The target is a DUF2958 domain-containing protein from Verrucomicrobiaceae, and the sequence used here may be a single domain of it.

Target sequence: MPLIPEHLRRELVLNYRITDVAPHAEVATPDHRPEVRLFTPNANAVWLLTELNPDTNVAFGLGDLGVGSPELGYIDLDELEALAAVEGFEIEVDLEFDTMRRLSEWAERARVAGRIEDW

The starting design is a 78-residue minibinder: MPRRRRRDLSDEEANEFFAESIGGLLEPIYERYGPKALARFFRKFAEDIEESGEPVEPRTIATKLLRFIREQEEEAAR

Folding the sequences together gives this model.
Amino acid sequence: MPLIPEHLRRELVLNYRITDVAPHAEVATPDHRPEVRLFTPNANAVWLLTELNPDTNVAFGLGDLGVGSPELGYIDLDELEALAAVEGFEIEVDLEFDTMRRLSEWAERARVAGRIEDW
Amino acid sequence: MPRRRRRDLSDEEANEFFAESIGGLLEPIYERYGPKALARFFRKFAEDIEESGEPVEPRTIATKLLRFIREQEEEAAR
């Protein structure tokens, strides 16, 4: 079963396309709202994703590996899915996640708290 | 942290890039914001063309799509 449901994947790809085109058109890149929250039910990792490059399967978002250093960056979904296939390691999508907050707001709050907190 | 660097494209590469990008920006407007939003985009687009007389090039279309998308996102955030 794929880690991210197709309808959520499409939202991430739309955001990627907007971000990919905007600089070439000299339009300000939007500060996207995260569309996807991934988490580890048996550990302390959380990812909030805004974009997905469908050609490379690399996402962009805010990652928190539970070590006090939440960071914006690229997340290789092929690698994440391979990790999720290891027995005893589980990564789940939060199907109830919905936010009006922008990724930059999430990142700043997480920087201050040292972890991604729910708002 | 830098998110994305602007690509260096020749004029020909830029035209192809914008032309290929239009479909990727139009379809999600319908899916994300609905058919009424798409209709508003086309009406505004036609008005802009009548008023400005600008050539209709792929860059112009992509730029107007991006501007419209940004406005929809700002309205949704209120």
């Amino acid at each position: 079963m794929p880690l991210i449901p197709e309808h959520l994947r499409r939202e991430l790809v739309l955001n990627y396309r907007i971000t990919d085109v905007a600089p070439h058109a000299e339009v300000a890149t939007p500060d996207h709202r995260p569309e996807v929250r991934l988490f580890t039910p048996n550990a302390n990792a959380v990812w909030l994703l805004t974009e997905l490059n469908p050609d490379t399967n690399v996402a962009f978002g805010l990652g928190d590996l539970g070590v006090g250093s939440p960071e914006l960056g690229y997340i290789d979904l092929d690698e994440l899915e391979a990790l999720a296939a290891v027995e005893g390691f589980e990564i789940e999508v939060d199907l109830e996640f919905d936010t009006m907050r922008r990724l930059s707001e999430w990142a700043e709050r997480a920087r201050v708290a040292g972890r991604i907190e729910d708002w | 942290m830098p998110r994305r660097r602007r690509r260096d494209l020749s004029d020909e590469e830029a035209n192809e890039f914008f032309a290929e990008s239009i479909g990727g920006l139009l379809e999600p407007i319908y899916e994300r914001y609905g058919p009424k939003a798409l209709a508003r985009f086309f009406r505004k687009f036609a008005e802009d063309i009548e008023e400005s007389g600008e050539p209709v090039e792929p860059r112009t279309i992509a730029t107007k799509l991006l501007r419209f998308i940004r406005e929809q996102e700002e309205e949704a955030a209120r």

The site centers on a helical stretch of the target from Glu11 to Ala25, the loop after it, and nearby strand residues such as Glu51 and Phe60. The binder meets it with its N-terminal loop and its first and third helices. Nothing here is measured in the lab: every structure and outcome is a computed prediction. Each design is made from the baseline, meaning the best design so far, and compared with it.

The F18Y/L66Y/A76G variant is predicted to bind less tightly than the baseline. In the starting binder, Phe18 rests on target Val21, His24 and Ala25, and Leu66 sits among target Ile18, Val21, Ala22 and Val27. Binder Ala76 only grazes the target. The variant has no reliable pose, so its contacts are unknown. Tyrosine may be too bulky or polar for these mostly nonpolar spots, and glycine may loosen the third helix, but the effects cannot be separated.

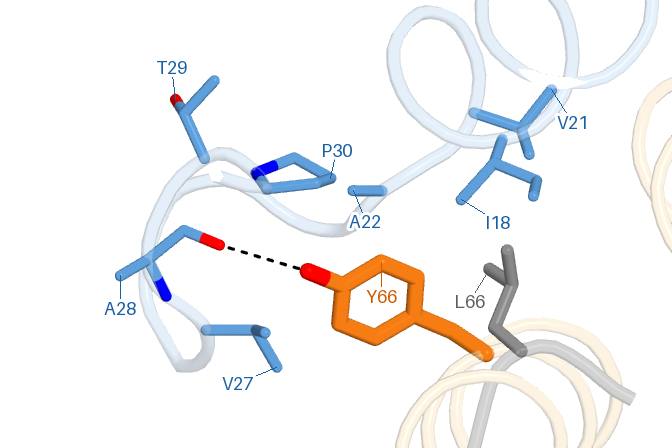
L66Y near target Ile18, Val21, Ala22 and Val27, with the old side chain in gray, the new one in orange and target residues in blue. Dashes in these pictures mark polar contacts in a single prediction; only those that persist from model to model count as bonds in the text.

According to the prediction, E31Q/L66R/E74M makes the binder much worse at holding the target. Binder Glu31 has only a glancing contact with target Arg10, and binder Glu74 has no steady partner. With no dependable pose to inspect, the likeliest explanation is that arginine brings a charge into the hydrophobic patch that Leu66 covers, although the other substitutions may contribute.

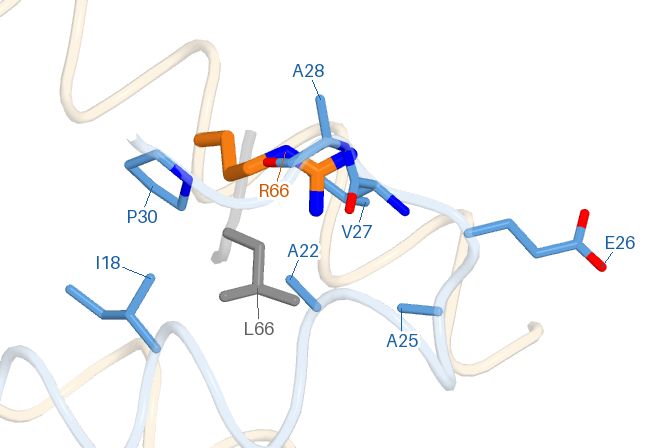
L66R, with the variant laid onto the baseline pose, near target Ile18, Ala22 and Val27.

The R6K/F18L/L25F variant should bind more tightly than the baseline. In the first helix, binder Leu25 reaches only target Ile18, whereas Phe25 spreads across Leu14, Arg17, Ile18 and Val21. The smaller Leu18 keeps target Val21 and His24 but gives up Ala25, and binder Lys6 settles against target Pro23 and His24, which Arg6 only brushes. Elsewhere, binder Glu31 gains a salt bridge to target Arg10, while Leu66 loses touch with target Ile18. The ring's wider nonpolar coverage is a plausible source of the gain, though it is not tested alone. All three substitutions enter the baseline.

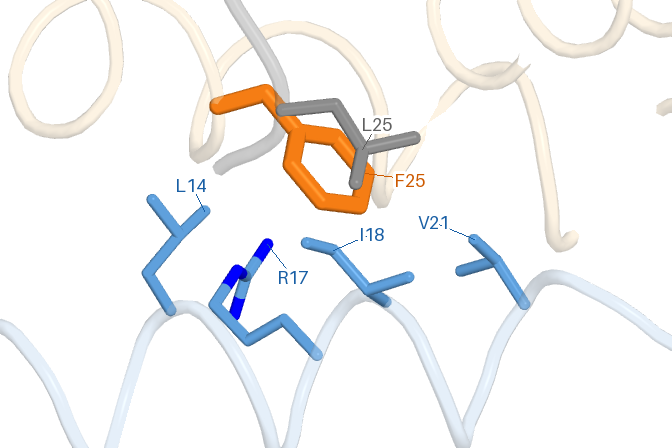
L25F beside target Leu14, Arg17, Ile18 and Val21.

With R78K, predicted binding comes out about equal to the baseline. This is the binder's last residue, and neither arginine nor lysine makes a lasting contact with the target there. The swap also preserves the charge, so little change is unsurprising. Arg78 stays.

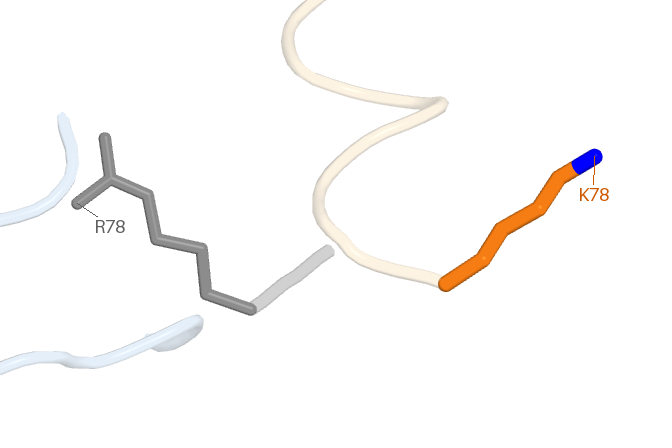
R78K, with the old binder laid onto the new pose and no target residue close enough to draw.

The binder with R59E is expected to bind far less avidly than the baseline. Arg59, in the binder's third helix, hydrogen-bonds to the backbone of target His24 and lies against target Glu26. The variant cannot be placed with confidence. Glutamate cannot donate that hydrogen bond and would bring a negative charge close to Glu26, which probably explains why this single substitution costs so much.

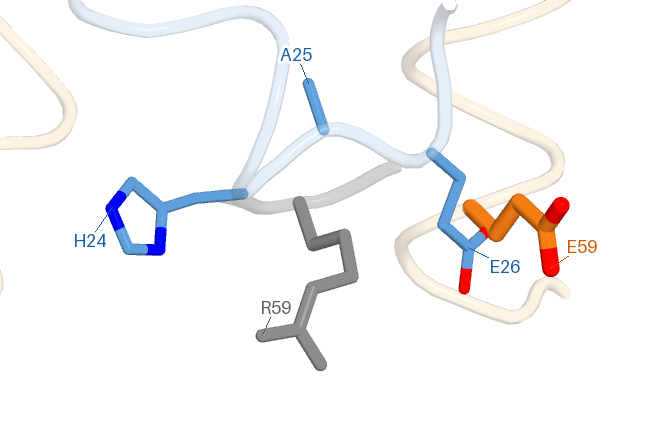
R59E, with the variant laid onto the baseline pose, near target His24, Ala25 and Glu26.

The E73K variant is predicted to bind more tightly than the baseline. Further along the third helix, binder Glu73 forms a salt bridge with target Arg33, and Lys73 replaces it with a hydrogen bond to target Asn15. Binder Arg32 shifts as well: it packs against target Glu11 but loses its bonds to the Glu11 backbone, Asn15 and Glu35. Binder Leu66 regains target Ile18. These trades do not obviously add up to a gain, but a positive charge may suit the neighborhood of the acidic Glu11 and Glu35. E73K is carried forward.

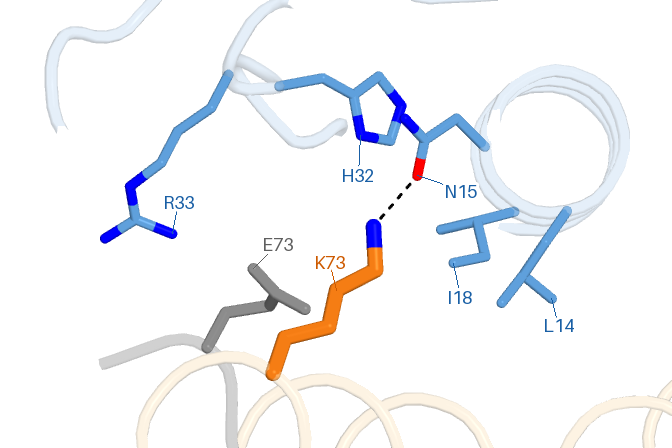
E73K near target Leu14, Asn15, Ile18 and Arg33.

According to the prediction, A14N/T63A makes the binder better at holding the target. Binder Ala14 simply touches target His24, while Asn14 keeps that contact and hydrogen-bonds to both its side chain and its backbone. Binder Thr63 is bonded to the backbone of target Glu26, whereas Ala63 just skims Ala25 and Val27. Binder Arg59 exchanges its bond to the His24 backbone for a salt bridge with Glu26, and binder Gly24 gains a backbone hydrogen bond to target Arg17. A better polar fit around His24 and Glu26 may be the cause, with either substitution or both responsible. Both join the baseline.

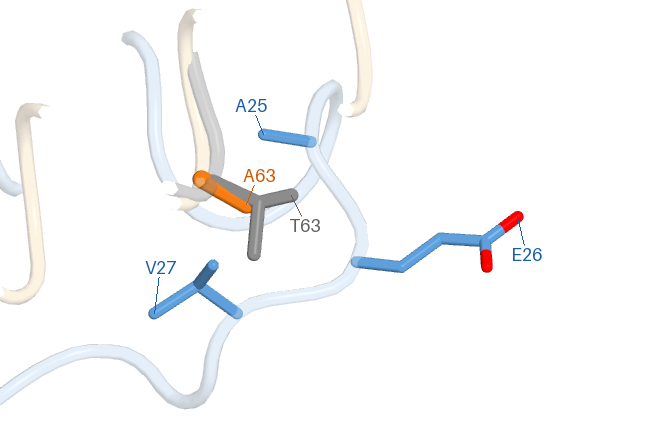
T63A beside target Ala25, Glu26 and Val27.

The A63R variant should bind about as well as the baseline. The long arginine reaches target Val27, which the binder's alanine hardly meets, while binder Ser21 loses contact with target Val21. Position 63 appears to have room for a large side chain without profiting from it. Ala63 stays.

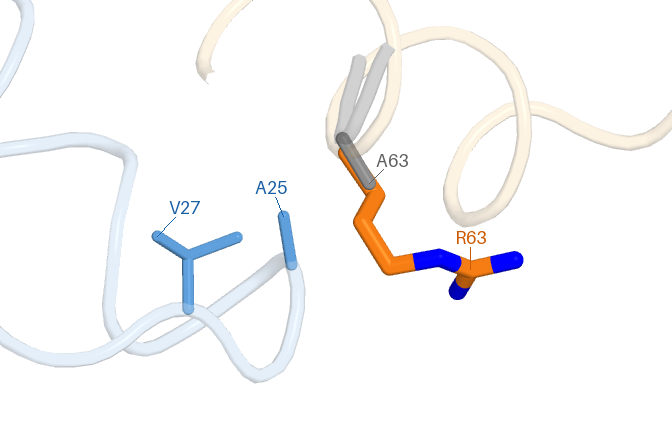
A63R beside target Ala25 and Val27.

With M1K/L66K, predicted binding comes out far weaker than for the baseline. Binder Met1 lies on target Gly73 and Tyr74, and Leu66 covers target Ile18, Val21, Ala22 and Val27. Both substitutions put a charge in place of a nonpolar contact, and no trustworthy pose emerges. Tyrosine, arginine and lysine at position 66 all appear in designs that fare worse, suggesting a need for a nonpolar side chain of leucine's size, though each comes with other changes.

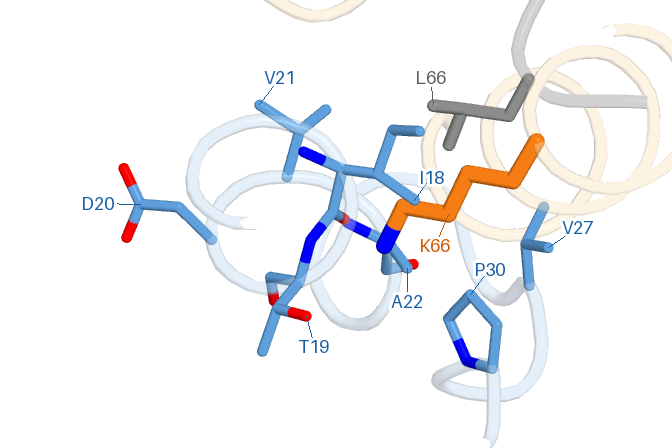
L66K, with the variant laid onto the baseline pose, near target Ile18, Val21, Ala22 and Val27.

The binder with P28A is expected to bind more avidly than the baseline. Binder Pro28 sits at the fringe of target Leu14 and Arg17, and Ala28 only grazes Leu14. Binder Ser21 and Gly24 lose their respective contacts with target Val21 and Arg17, so the contacts do not explain the gain. Proline lacks the backbone NH that a helix uses for hydrogen bonding, and alanine may let the first helix form more regularly. P28A is carried forward.

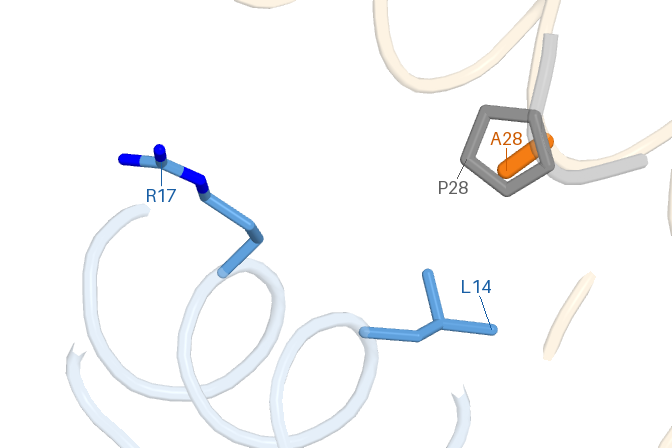
P28A near target Leu14 and Arg17.

The I49V/E51N variant is predicted to bind about as tightly as the baseline. Both positions belong to the binder's second helix, and neither has a steady target contact before or after. Trimming a nonpolar side chain and removing a charge seem to be tolerated this far from the interface. Neither substitution is kept.

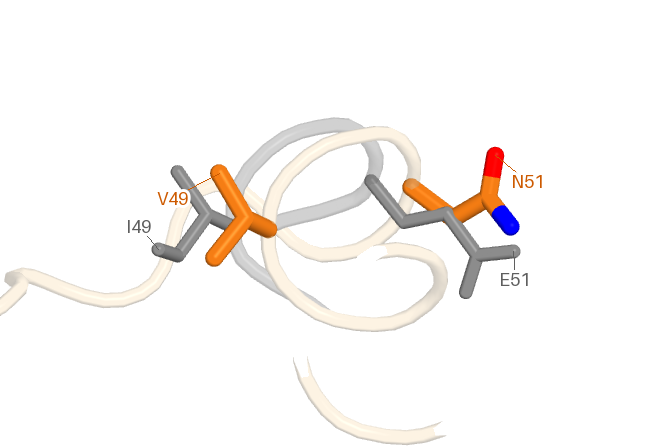
I49V/E51N, with no target residue close enough to draw.

According to the prediction, K73V/A77I makes the binder much worse at holding the target. In the current baseline, binder Lys73 hydrogen-bonds to target Asn15 and forms a salt bridge with Glu35, while binder Ala77 lightly touches target Arg33 and Met100. The variant's placement is too uncertain to read. Valine can make neither of lysine's polar interactions, and both new residues are beta-branched, which suits a helix less well. Either effect could contribute.

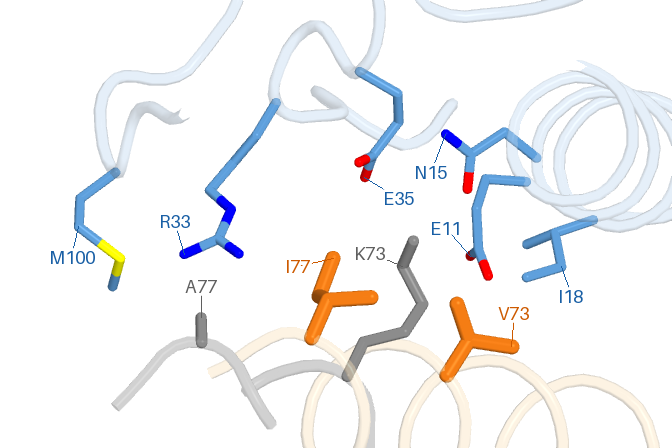
K73V/A77I near target Glu11, Asn15, Arg33, Glu35 and Met100.

The I69L variant should bind about as well as the baseline. Binder Ile69 is at the margin of target Leu14 and Ile18. Leucine rests more fully on Ile18, and binder Ser21 recovers its contact with target Val21, but the extra packing brings no clear benefit. Either aliphatic side chain seems adequate at this edge, and Ile69 stays.

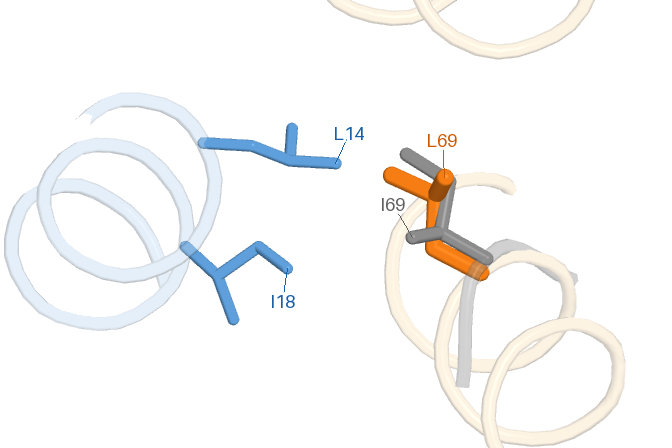
I69L beside target Leu14 and Ile18.

With K64S, predicted binding comes out about equal to the baseline. Although position 64 is in the binder's third helix, neither lysine nor serine engages the target consistently. A positive charge on this helix appears to matter mainly where it has a partner. Lys64 stays.

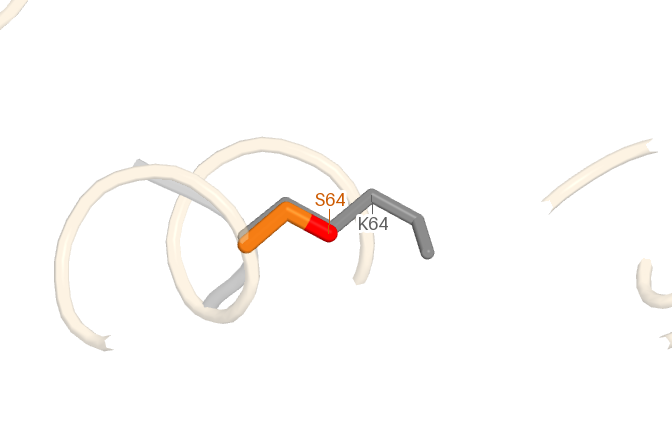
K64S, with no target residue close enough to draw.

The binder with R4Y/R7H/L18Q is expected to bind far less avidly than the baseline. In the binder's N-terminal loop, Arg4 lies on target Tyr16 and pairs with target Glu51. Arg7 pairs with target Asp20, packs against His24 and makes a backbone hydrogen bond to it. Neither Tyr4 nor His7 keeps a stable contact. Binder Gln18 gains a hydrogen bond to the His24 backbone but loses leucine's contact with Ala25. Binder Lys6 also leaves target Pro23, and Asn14 loses its bond to the His24 side chain. The loss of the loop's salt bridges is the likeliest cause, though Gln18 may share the blame. The baseline is unchanged.

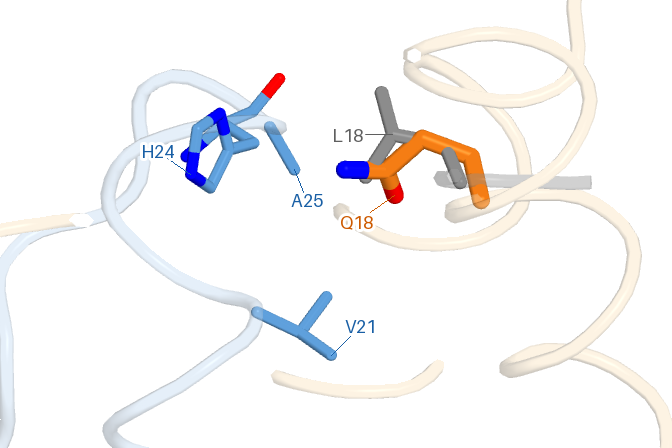
L18Q beside target Val21, His24 and Ala25.

The R78Q variant is predicted to bind about as tightly as the baseline. Like arginine and lysine, glutamine finds no regular partner on the target from the binder's C-terminus, so even the charge seems dispensable here. Arg78 stays.

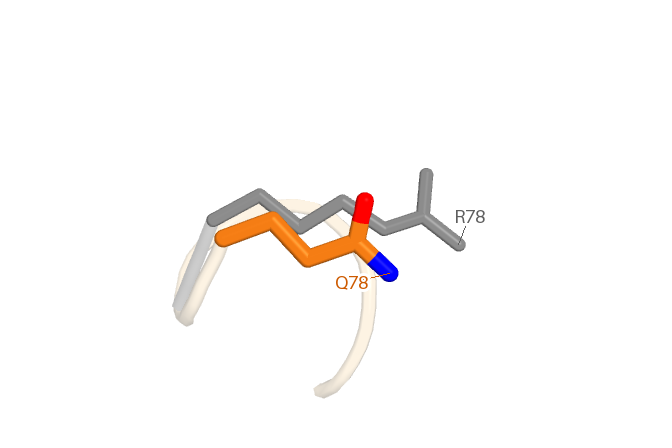
R78Q, with no target residue close enough to draw.

The best design overall carries R6K/A14N/F18L/L25F/P28A/T63A/E73K. Its interface is modelled with confidence, and it is predicted to bind far more tightly than the starting design.

Final sequence: MPRRRKRDLSDEENNEFLAESIGGFLEAIYERYGPKALARFFRKFAEDIEESGEPVEPRTIAAKLLRFIREQKEEAAR

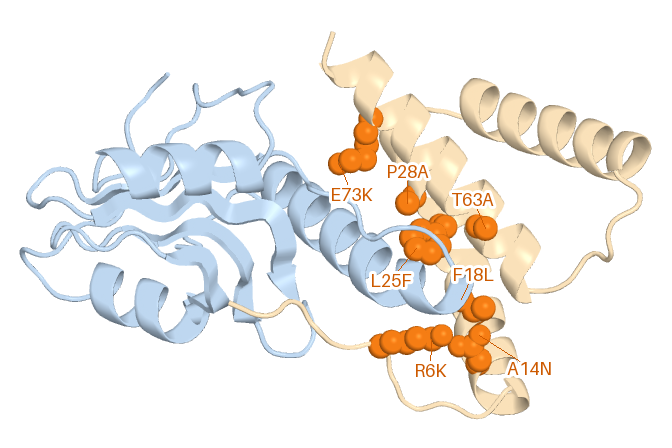
The final complex, with the target in pale blue, the binder in pale orange and side chains that differ from the start as orange spheres.

The predictions favor a binder that covers the target's exposed nonpolar surface and matches the charges around it. At the center, binder Phe25 spans target Leu14, Arg17, Ile18 and Val21, and binder Leu66 fits among Ile18, Val21, Ala22 and Val27. Target His24 is surrounded by binder residues, with nonpolar packing from Leu9, Phe17 and Leu18 and hydrogen bonds from the amide of Asn14.

Around this center, the favored side chains are mostly positive. Binder Arg3 and Arg4 pair with target Glu51, Arg7 with Asp20, Arg32 with Glu11, Arg59 with Glu26, and Lys73 with Glu35 and Asn15. The exception is binder Glu74, which meets target Arg33 and Arg102 in the final model. Alanine is preferred to proline at binder position 28, possibly for the sake of the helix.

The clearest thing to avoid is a negative charge at binder position 59. Designs that combine several substitutions also argue against a charged or bulky residue at 66, valine at 73, and removing the arginines at 4 and 7. Binder positions 49, 51, 64 and 78 tolerate the changes tried, and extra packing from 63 or 69 offers no clear predicted gain.